# Side-chain changes at a nanobody interface with an ArsR family regulator

The target is an ArsR family transcriptional regulator from the Erythrobacter/Porphyrobacter group, or possibly one domain of it: MSLAAAAAAQLLTIQRLEVLQLLADQPSGSANDAALCEALNAMSHVVSRDRMRELLFWLQAQGALHVLDLRMSSGMIVATLTERGHDIARGRSRIAGVAAIDGREA

The starting binder is a nanobody (VHH) of 114 residues: QVQLVESGGGLVQVGGSLRLSCVVSGSTFDDSSIGWYRQAPGKRREMVADILRGDFLLYAGSVKGRFTISRDNAKKTSYLQMNNVKPEDTGVYYCRLANDDDYWGQGTQVTVSS

The predicted pose of the binder on its target:
């Protein structure tokens, strides 16, 4: 049994939720990976650019957001929430692998 | 010389609304993040809302859905609209402008009474 592996798995679920919530706070529901990293860093939740991209592609695979891949032209990817992504960010819906909202209000 | 002047604080009843303003002079406003922080007696200063470079919005979880931050670049002013205020919102509210350096206002008192 590895406590480090369990903690890393839980952190990943929290980071996925944080990304959805940050996007939901934007009027467009959209942001690029560099801006999302900067936002998490400002909140002392440092996430590498590579980790952010992994989070975004995983969330796209779940239908929570859409990724526009501009790495070849401008060196960034752009994520836009879907309706499902908005619902998850608000706690109206859940998916496996994304943390539940209830624990942050205590 | 950079100056940040907050205004709009005061007494407000629970459930009420208040709008804070922060006027910035002596700095490049457009290239800076602008935000609001608060400090209650005996507590650490905490972020309330921030507009990062590129107009990315951040909110503390405790104020989401109740507070709205905005900026007017022509007036070099940031606003914090506080709706449905709670006793926990009581404190001194500070404006922060950040670029290569950090600048803070003197603060404006907000007191939420029952």
């Amino acid at each position: 049994m590895s406590l480090a592996a369990a903690a890393a798995a839980q952190l990943l679920t929290i980071q996925r939720l944080e990304v959805l919530q940050l996007l939901a706070d934007q009027p467009s529901g959209s942001a690029n990976d560099a801006a999302l990293c900067e936002a998490l860093n400002a909140m002392s939740h440092v996430v590498s650019r590579d980790r952010m991209r992994e989070l975004l592609f995983w969330l796209q695979a779940q239908g929570a957001l859409h990724v526009l891949d501009l790495r070849m032209s401008s060196g960034m990817i752009v994520a836009t929430l879907t309706e499902r992504g908005h619902d998850i960010a608000r706690g109206r819906s859940r998916i496996a692998g994304v943390a539940a909202i209830d624990g942050r209000e205590a | 010389q950079v100056q940040l002047v907050e205004s709009g604080g005061g007494l407000v009843q629970v459930g009420g609304s208040l709008r804070l303003s922060c006027v910035v002079s002596g700095s490049t406003f457009d290239d800076s993040s602008i935000g609001w922080y608060r400090q209650a007696p005996g507590k650490r200063r905490e972020m309330v809302a921030d507009i990062l470079r590129g107009d990315f919005l951040l909110y503390a979880g405790s104020v989401k859905g109740r507070f709205t931050i905005s900026r007017d670049n022509a007036k070099k002013t940031s606003y914090l609209q506080m709706n449905n205020v709670k006793p926990e919102d009581t404190g001194v509210y500070y404006c922060r402008l950040a670029n290569d350096d950090d600048y803070w206002g003197q603060g404006t008192q907000v007191t939420v009474s029952s």

The site comprises the target's helical residues L22, D25, A35, L36, E38, A39, A42 and M43, with A31 in a strand and Q26 and P27 in a loop. The starting binder meets it mainly through the CDR2 loop, while framework residue K64 forms a salt bridge with target D25. Numbering runs sequentially along each chain and follows no antibody scheme.

All structures and binding outcomes here come from computation, not experiment. Each design is made from, and compared with, the best one so far, called the parent sequence.

## CDR2 along target D25, Q26 and P27

The first design combines L57M and Y59G, and predicted binding worsens sharply. In the parent sequence, binder L57 rests on target P27 and hydrogen-bonds through its backbone to Q26, while binder Y59 lies against target D25. The variant cannot be placed reliably on the target. Glycine removes the ring and loosens the backbone, a plausible cost, although the methionine may also contribute.

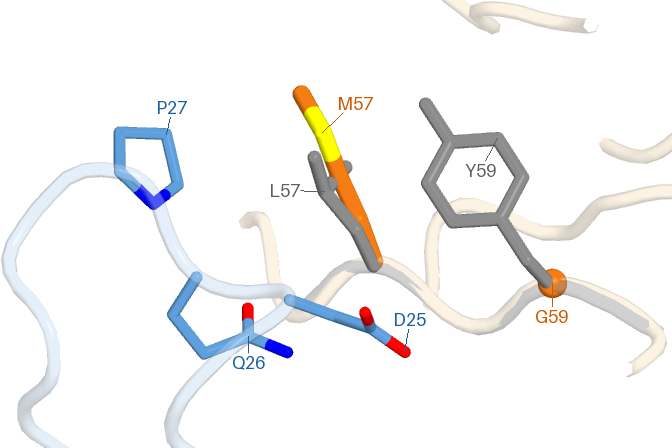
L57M and Y59G laid onto the parent's pose near target D25, Q26 and P27, with old side chains gray, new ones orange and target residues blue. Here and below, any dashes link polar atoms that lie close in one sampled model; a bond that most other predictions lack is treated as absent in the text.

The pair L57D and L58I is predicted to underperform the parent sequence. Aspartate puts a charge where leucine covered target P27, and isoleucine moves the branch point of the side chain that met target A39 and M43. Either could disturb the fit, but the model gives no dependable pose to distinguish them.

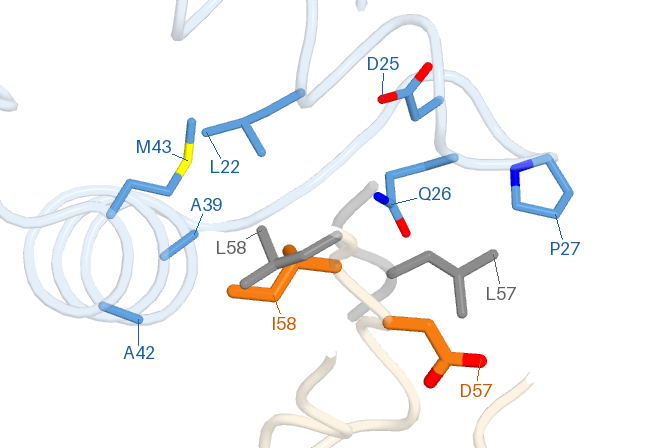
L57D and L58I beside target D25, Q26, P27, A39 and M43.

With L57T and L58Y, predicted binding drops steeply. Threonine offers less nonpolar surface to target P27, and tyrosine may be too bulky for the space beside A39 and M43. Both explanations are tentative, since the binder's position becomes uncertain.

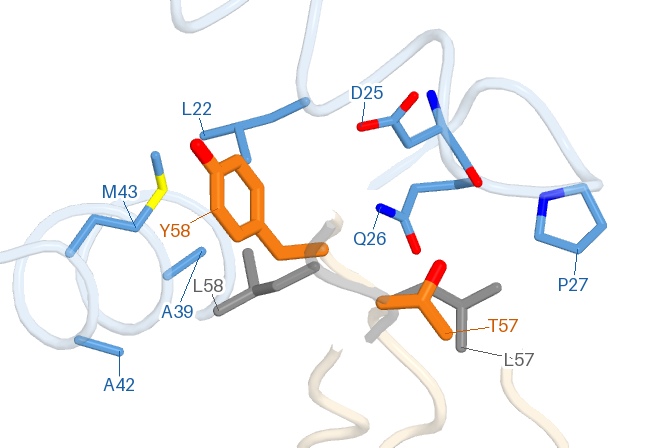
L57T and L58Y laid onto the parent's pose near target Q26, P27, A39 and M43.

Following L52E, L57K, L58I and Y59K, the target is expected to be bound far less well, and no convincing complex emerges. Three uncharged contact residues become charged at once. Binder L52 had packed against target E38 and A39, so a glutamate there may be repelled by E38, though this is only one candidate cause.

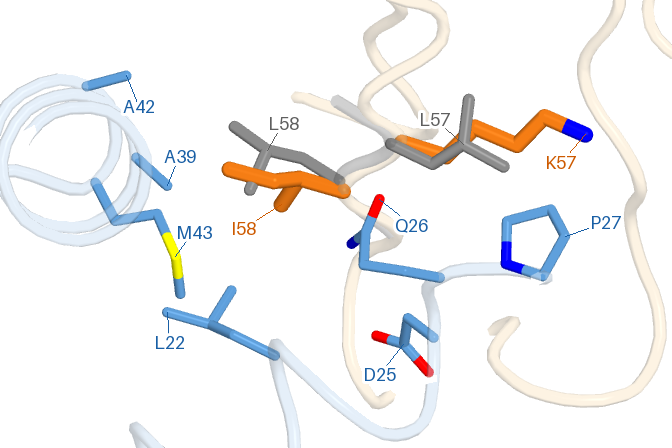
L57K and L58I laid onto the parent's pose near target Q26, P27, A39 and M43.

## CDR2 along target A35, E38 and A39

The next change is G54S, and predicted binding improves greatly. The glycine has no lasting contact with the target, whereas the serine forms a hydrogen bond with target E38. A hydroxyl is a good donor to a carboxylate and needs little room, which probably explains the gain. S54 is carried forward into the parent sequence.

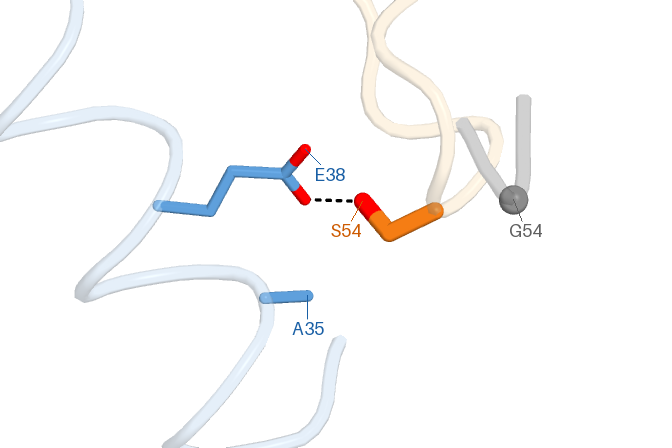
G54S beside target A35 and E38.

Set against this new parent sequence, S54H performs far worse in the prediction. The hydrogen bond to target E38 disappears, and the histidine finds no stable contact in its place. Histidine can donate hydrogen bonds, but its ring apparently cannot present a donor where the serine did.

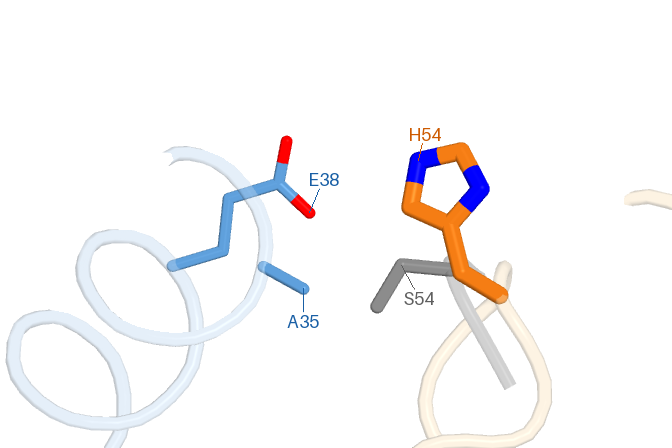
S54H beside target A35 and E38.

Under L52F, S54G, F56Y and Y59D, computed binding falls a long way, and the pose becomes unreliable. The design gives up the serine's bond to target E38, enlarges position 52 and puts an acid near target D25. It also adds a hydroxyl to binder F56, which sat in a largely nonpolar patch formed by target L22, Q26, A31, A35, L36 and A39. The lost serine probably matters, but the other effects cannot be separated.

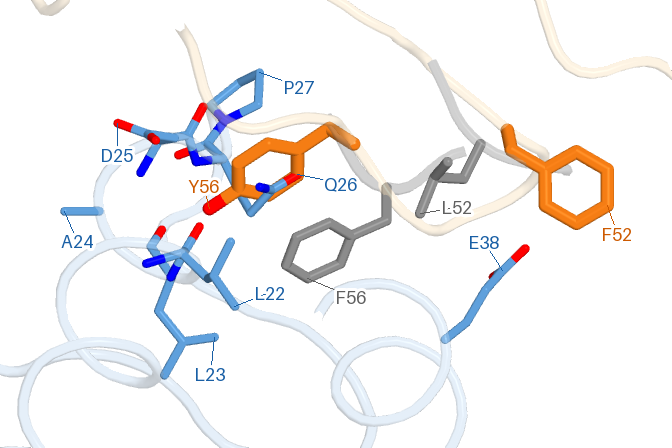
L52F and F56Y laid onto the parent's pose near target L22, D25, Q26 and E38.

After F56L, L57V, L58W and Y59K, the target is predicted to be held much more weakly. These changes reshape the whole stretch that covers target L22, D25, P27 and A39, shrinking two side chains, enlarging another and exchanging a ring for a charge. Lysine might seem a natural partner for D25, but no trustworthy pose shows such a pairing.

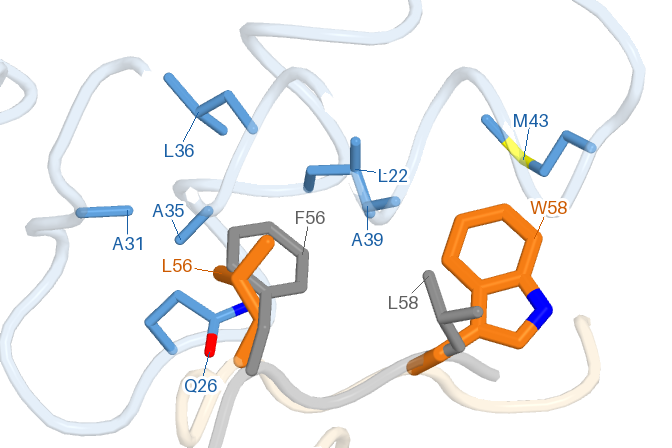
F56L and L58W beside target L22, Q26, A35, L36, A39 and M43.

For R53S together with S54Y, the prediction is that binding improves. Binder R53 only grazed target E38, whereas S53 hydrogen-bonds to it. Y54 gives up the bond that S54 made and instead lies against target N32, A34, A35 and M76, while binder L58 shifts from target A39 to M43.

A ring at position 54 is therefore acceptable in this setting, perhaps because it finds a surface to cover while its neighbor takes over the bond to E38. Both changes enter the parent sequence.

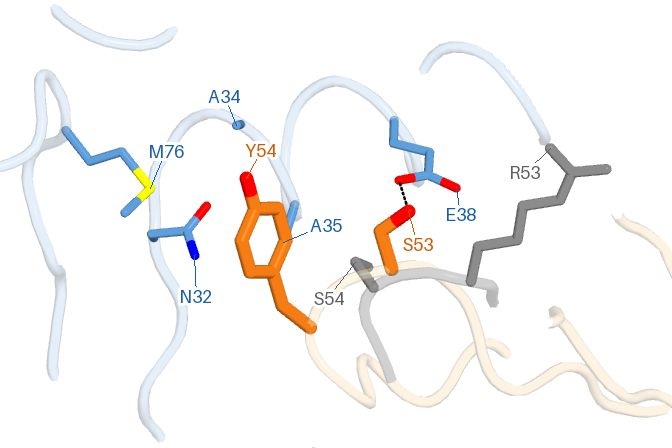
R53S and S54Y beside target N32, A34, A35, E38 and M76.

The set Y54S, D55G, F56I and A98K is predicted to outperform that parent sequence. The restored S54 loses the tyrosine's broad packing but still touches target A35, and it bonds to E38 through both backbone and side chain. Binder I56 keeps the phenylalanine's contacts except for target A31, and binder L58 regains target A39.

Binder D55 only brushed target Q26, and G55 has no persistent contact. Neither alanine nor lysine at position 98, in CDR3, engages the target. Serines at both 53 and 54 may secure E38 especially well, and glycine may help the loop turn, but no single change can be credited. All four are carried forward.

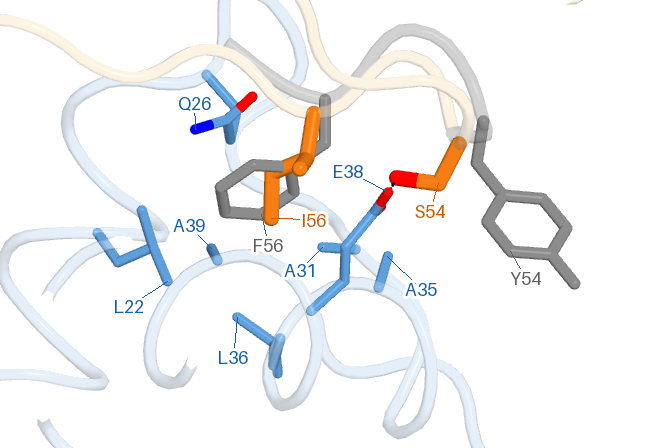
Y54S and F56I beside target L22, Q26, A31, A35, L36, E38 and A39.

With S54R and L57H, predicted binding goes down. R54 lies along target A34, A35 and E38 and keeps its backbone bond, but no salt bridge replaces the serine's side-chain bond. H57 retains the backbone bond to target Q26 and the contact with P27, yet no longer packs against Q26.

The neighbors also lose ground: binder S53 its backbone bond to E38, I56 its contact with target L36, and L58 its contact with A39. The larger side chains seem to unseat the loop.

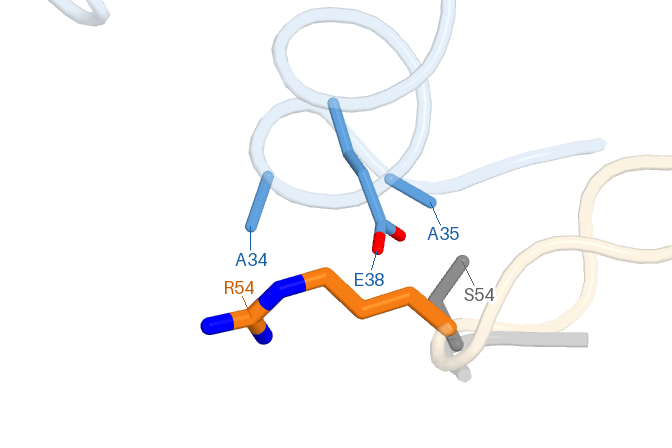
S54R beside target A34, A35 and E38.

## CDR1 and the CDR2 contact surface

Following D31G and S32H in the binder's CDR1, the target is expected to be bound about as well as before. Neither position makes sustained contact with the target, with either side chain, which probably accounts for the tolerance. The parent sequence is retained.

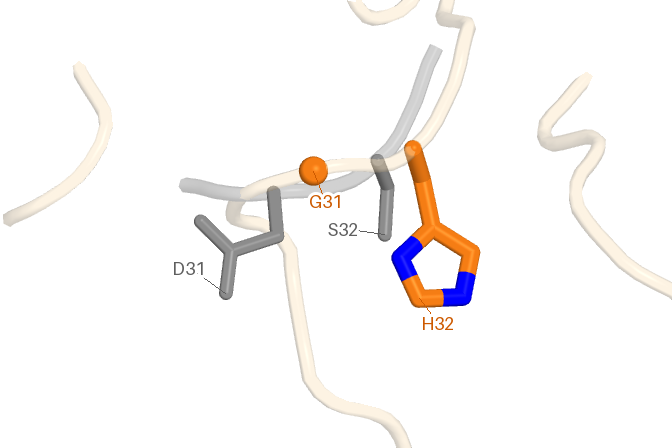
D31G and S32H, with no target residue close enough to be drawn.

When D31G is made alone, predicted binding holds, and the change is not kept. Binder position 31 again lacks any steady contact. Together with the preceding design, this suggests that the two CDR1 changes are each roughly neutral and are not cancelling one another.

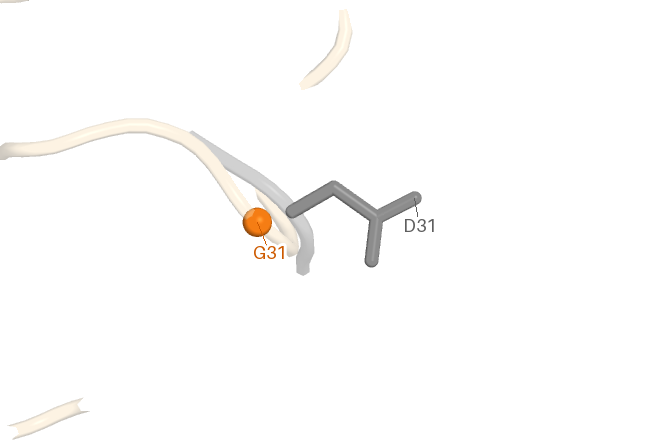
D31G, with no target residue near enough to appear.

The combination D30S, S53R, S54G and I56L falls short of the parent sequence in predicted binding. Binder positions 53 and 54 keep their backbone bonds to target E38, but both side-chain bonds vanish. L56 gains target A31 while losing L22 and A39, and binder L52 picks up target A42. Binder position 30 stays out of contact. Loss of the two hydroxyls is a likely cause, although the altered packing at 56 may share in it.

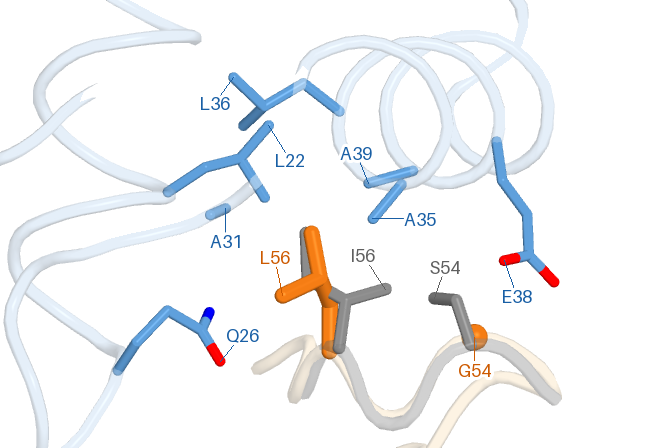
S54G and I56L beside target L22, Q26, A31, A35, L36, E38 and A39.

Under L52K, S54R, I56L and L57R, modelled binding declines. K52 touches target E38 and A42 but leaves A39, and R54 again lacks the serine's side-chain bond. Neither forms a salt bridge with E38. R57 keeps the backbone bond to target Q26 and its place on P27 but loses the packing against Q26. Here L56 preserves all the isoleucine's contacts and adds target A31, so the three long, basic side chains are the likelier source of the decline.

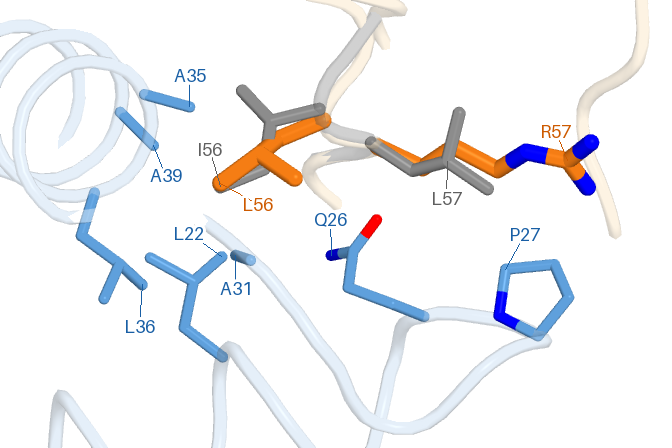
I56L and L57R beside target L22, Q26, P27, A31, A35, L36 and A39.

After D30E and S32H, predicted affinity stays about where it was. Lengthening the acid at binder position 30 and adding a ring at 32 bring neither into regular contact with the target. The parent sequence is unchanged.

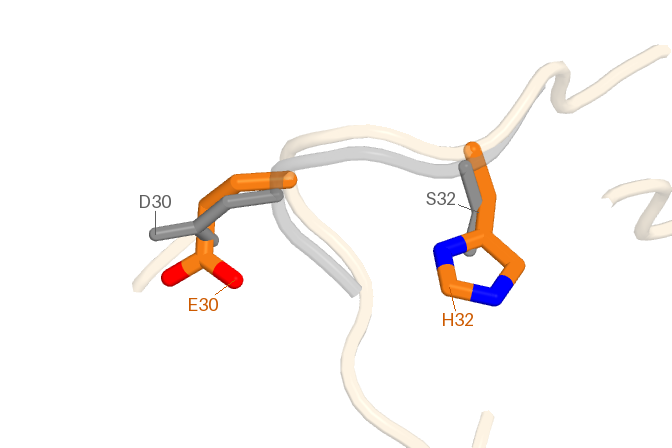
D30E and S32H, with no target residue within drawing range.

In the design carrying S53Q, S54E, L58F and Y59K, predicted binding worsens markedly, and no reliable pose is found. Both serines that bonded to target E38 are replaced, one by a like-charged glutamate. The leucine on target A39 and M43 and the tyrosine on D25 go too. Repulsion from E38 is plausible, but the design cannot isolate it.

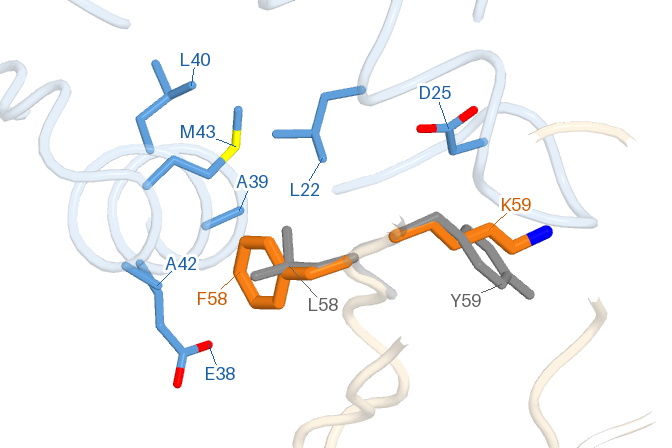
L58F and Y59K laid onto the parent's pose near target D25, E38, A39 and M43.

## The interface as a whole

The best design overall differs from the start by R53S, G54S, D55G, F56I and A98K. It is predicted to bind far better than the starting nanobody, and its interface is modelled with confidence.

Its sequence is: QVQLVESGGGLVQVGGSLRLSCVVSGSTFDDSSIGWYRQAPGKRREMVADILSSGILLYAGSVKGRFTISRDNAKKTSYLQMNNVKPEDTGVYYCRLKNDDDYWGQGTQVTVSS

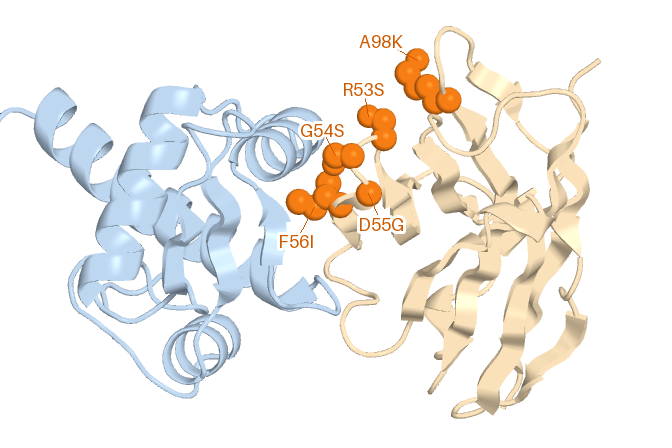
The whole final complex, with the target pale blue, the binder pale orange and the side chains that differ from the start shown as orange spheres.

The predictions favor a CDR2 that offers small hydrogen-bond donors to target E38 and nonpolar side chains to the surface around it. Serine at binder positions 53 and 54 meets the first need, with the clearest evidence at 54. Tyrosine is also workable there alongside S53. Position 56 suits a hydrophobic residue such as isoleucine or phenylalanine, lying against target L22, Q26, A35, L36 and A39.

The favored designs all keep binder L52 against target E38 and A39, L57 against Q26 and P27, and L58 beside A39 and M43, with Y59 and K64 at target D25. Every design that alters 58 or 59 loses its reliable pose, although always with other changes present. The changes tried at binder positions 30 to 32 appear to matter little.

The predictions argue against removing the hydroxyl donors to E38, placing acids near E38 or D25, and introducing bulky or charged residues along the leucine contacts. Positive charge alone is not rewarded at this acidic site: wherever the added lysines and arginines can be placed, they form no new salt bridge. The modelled preference is for short, well-positioned hydrogen bonds beside close nonpolar packing.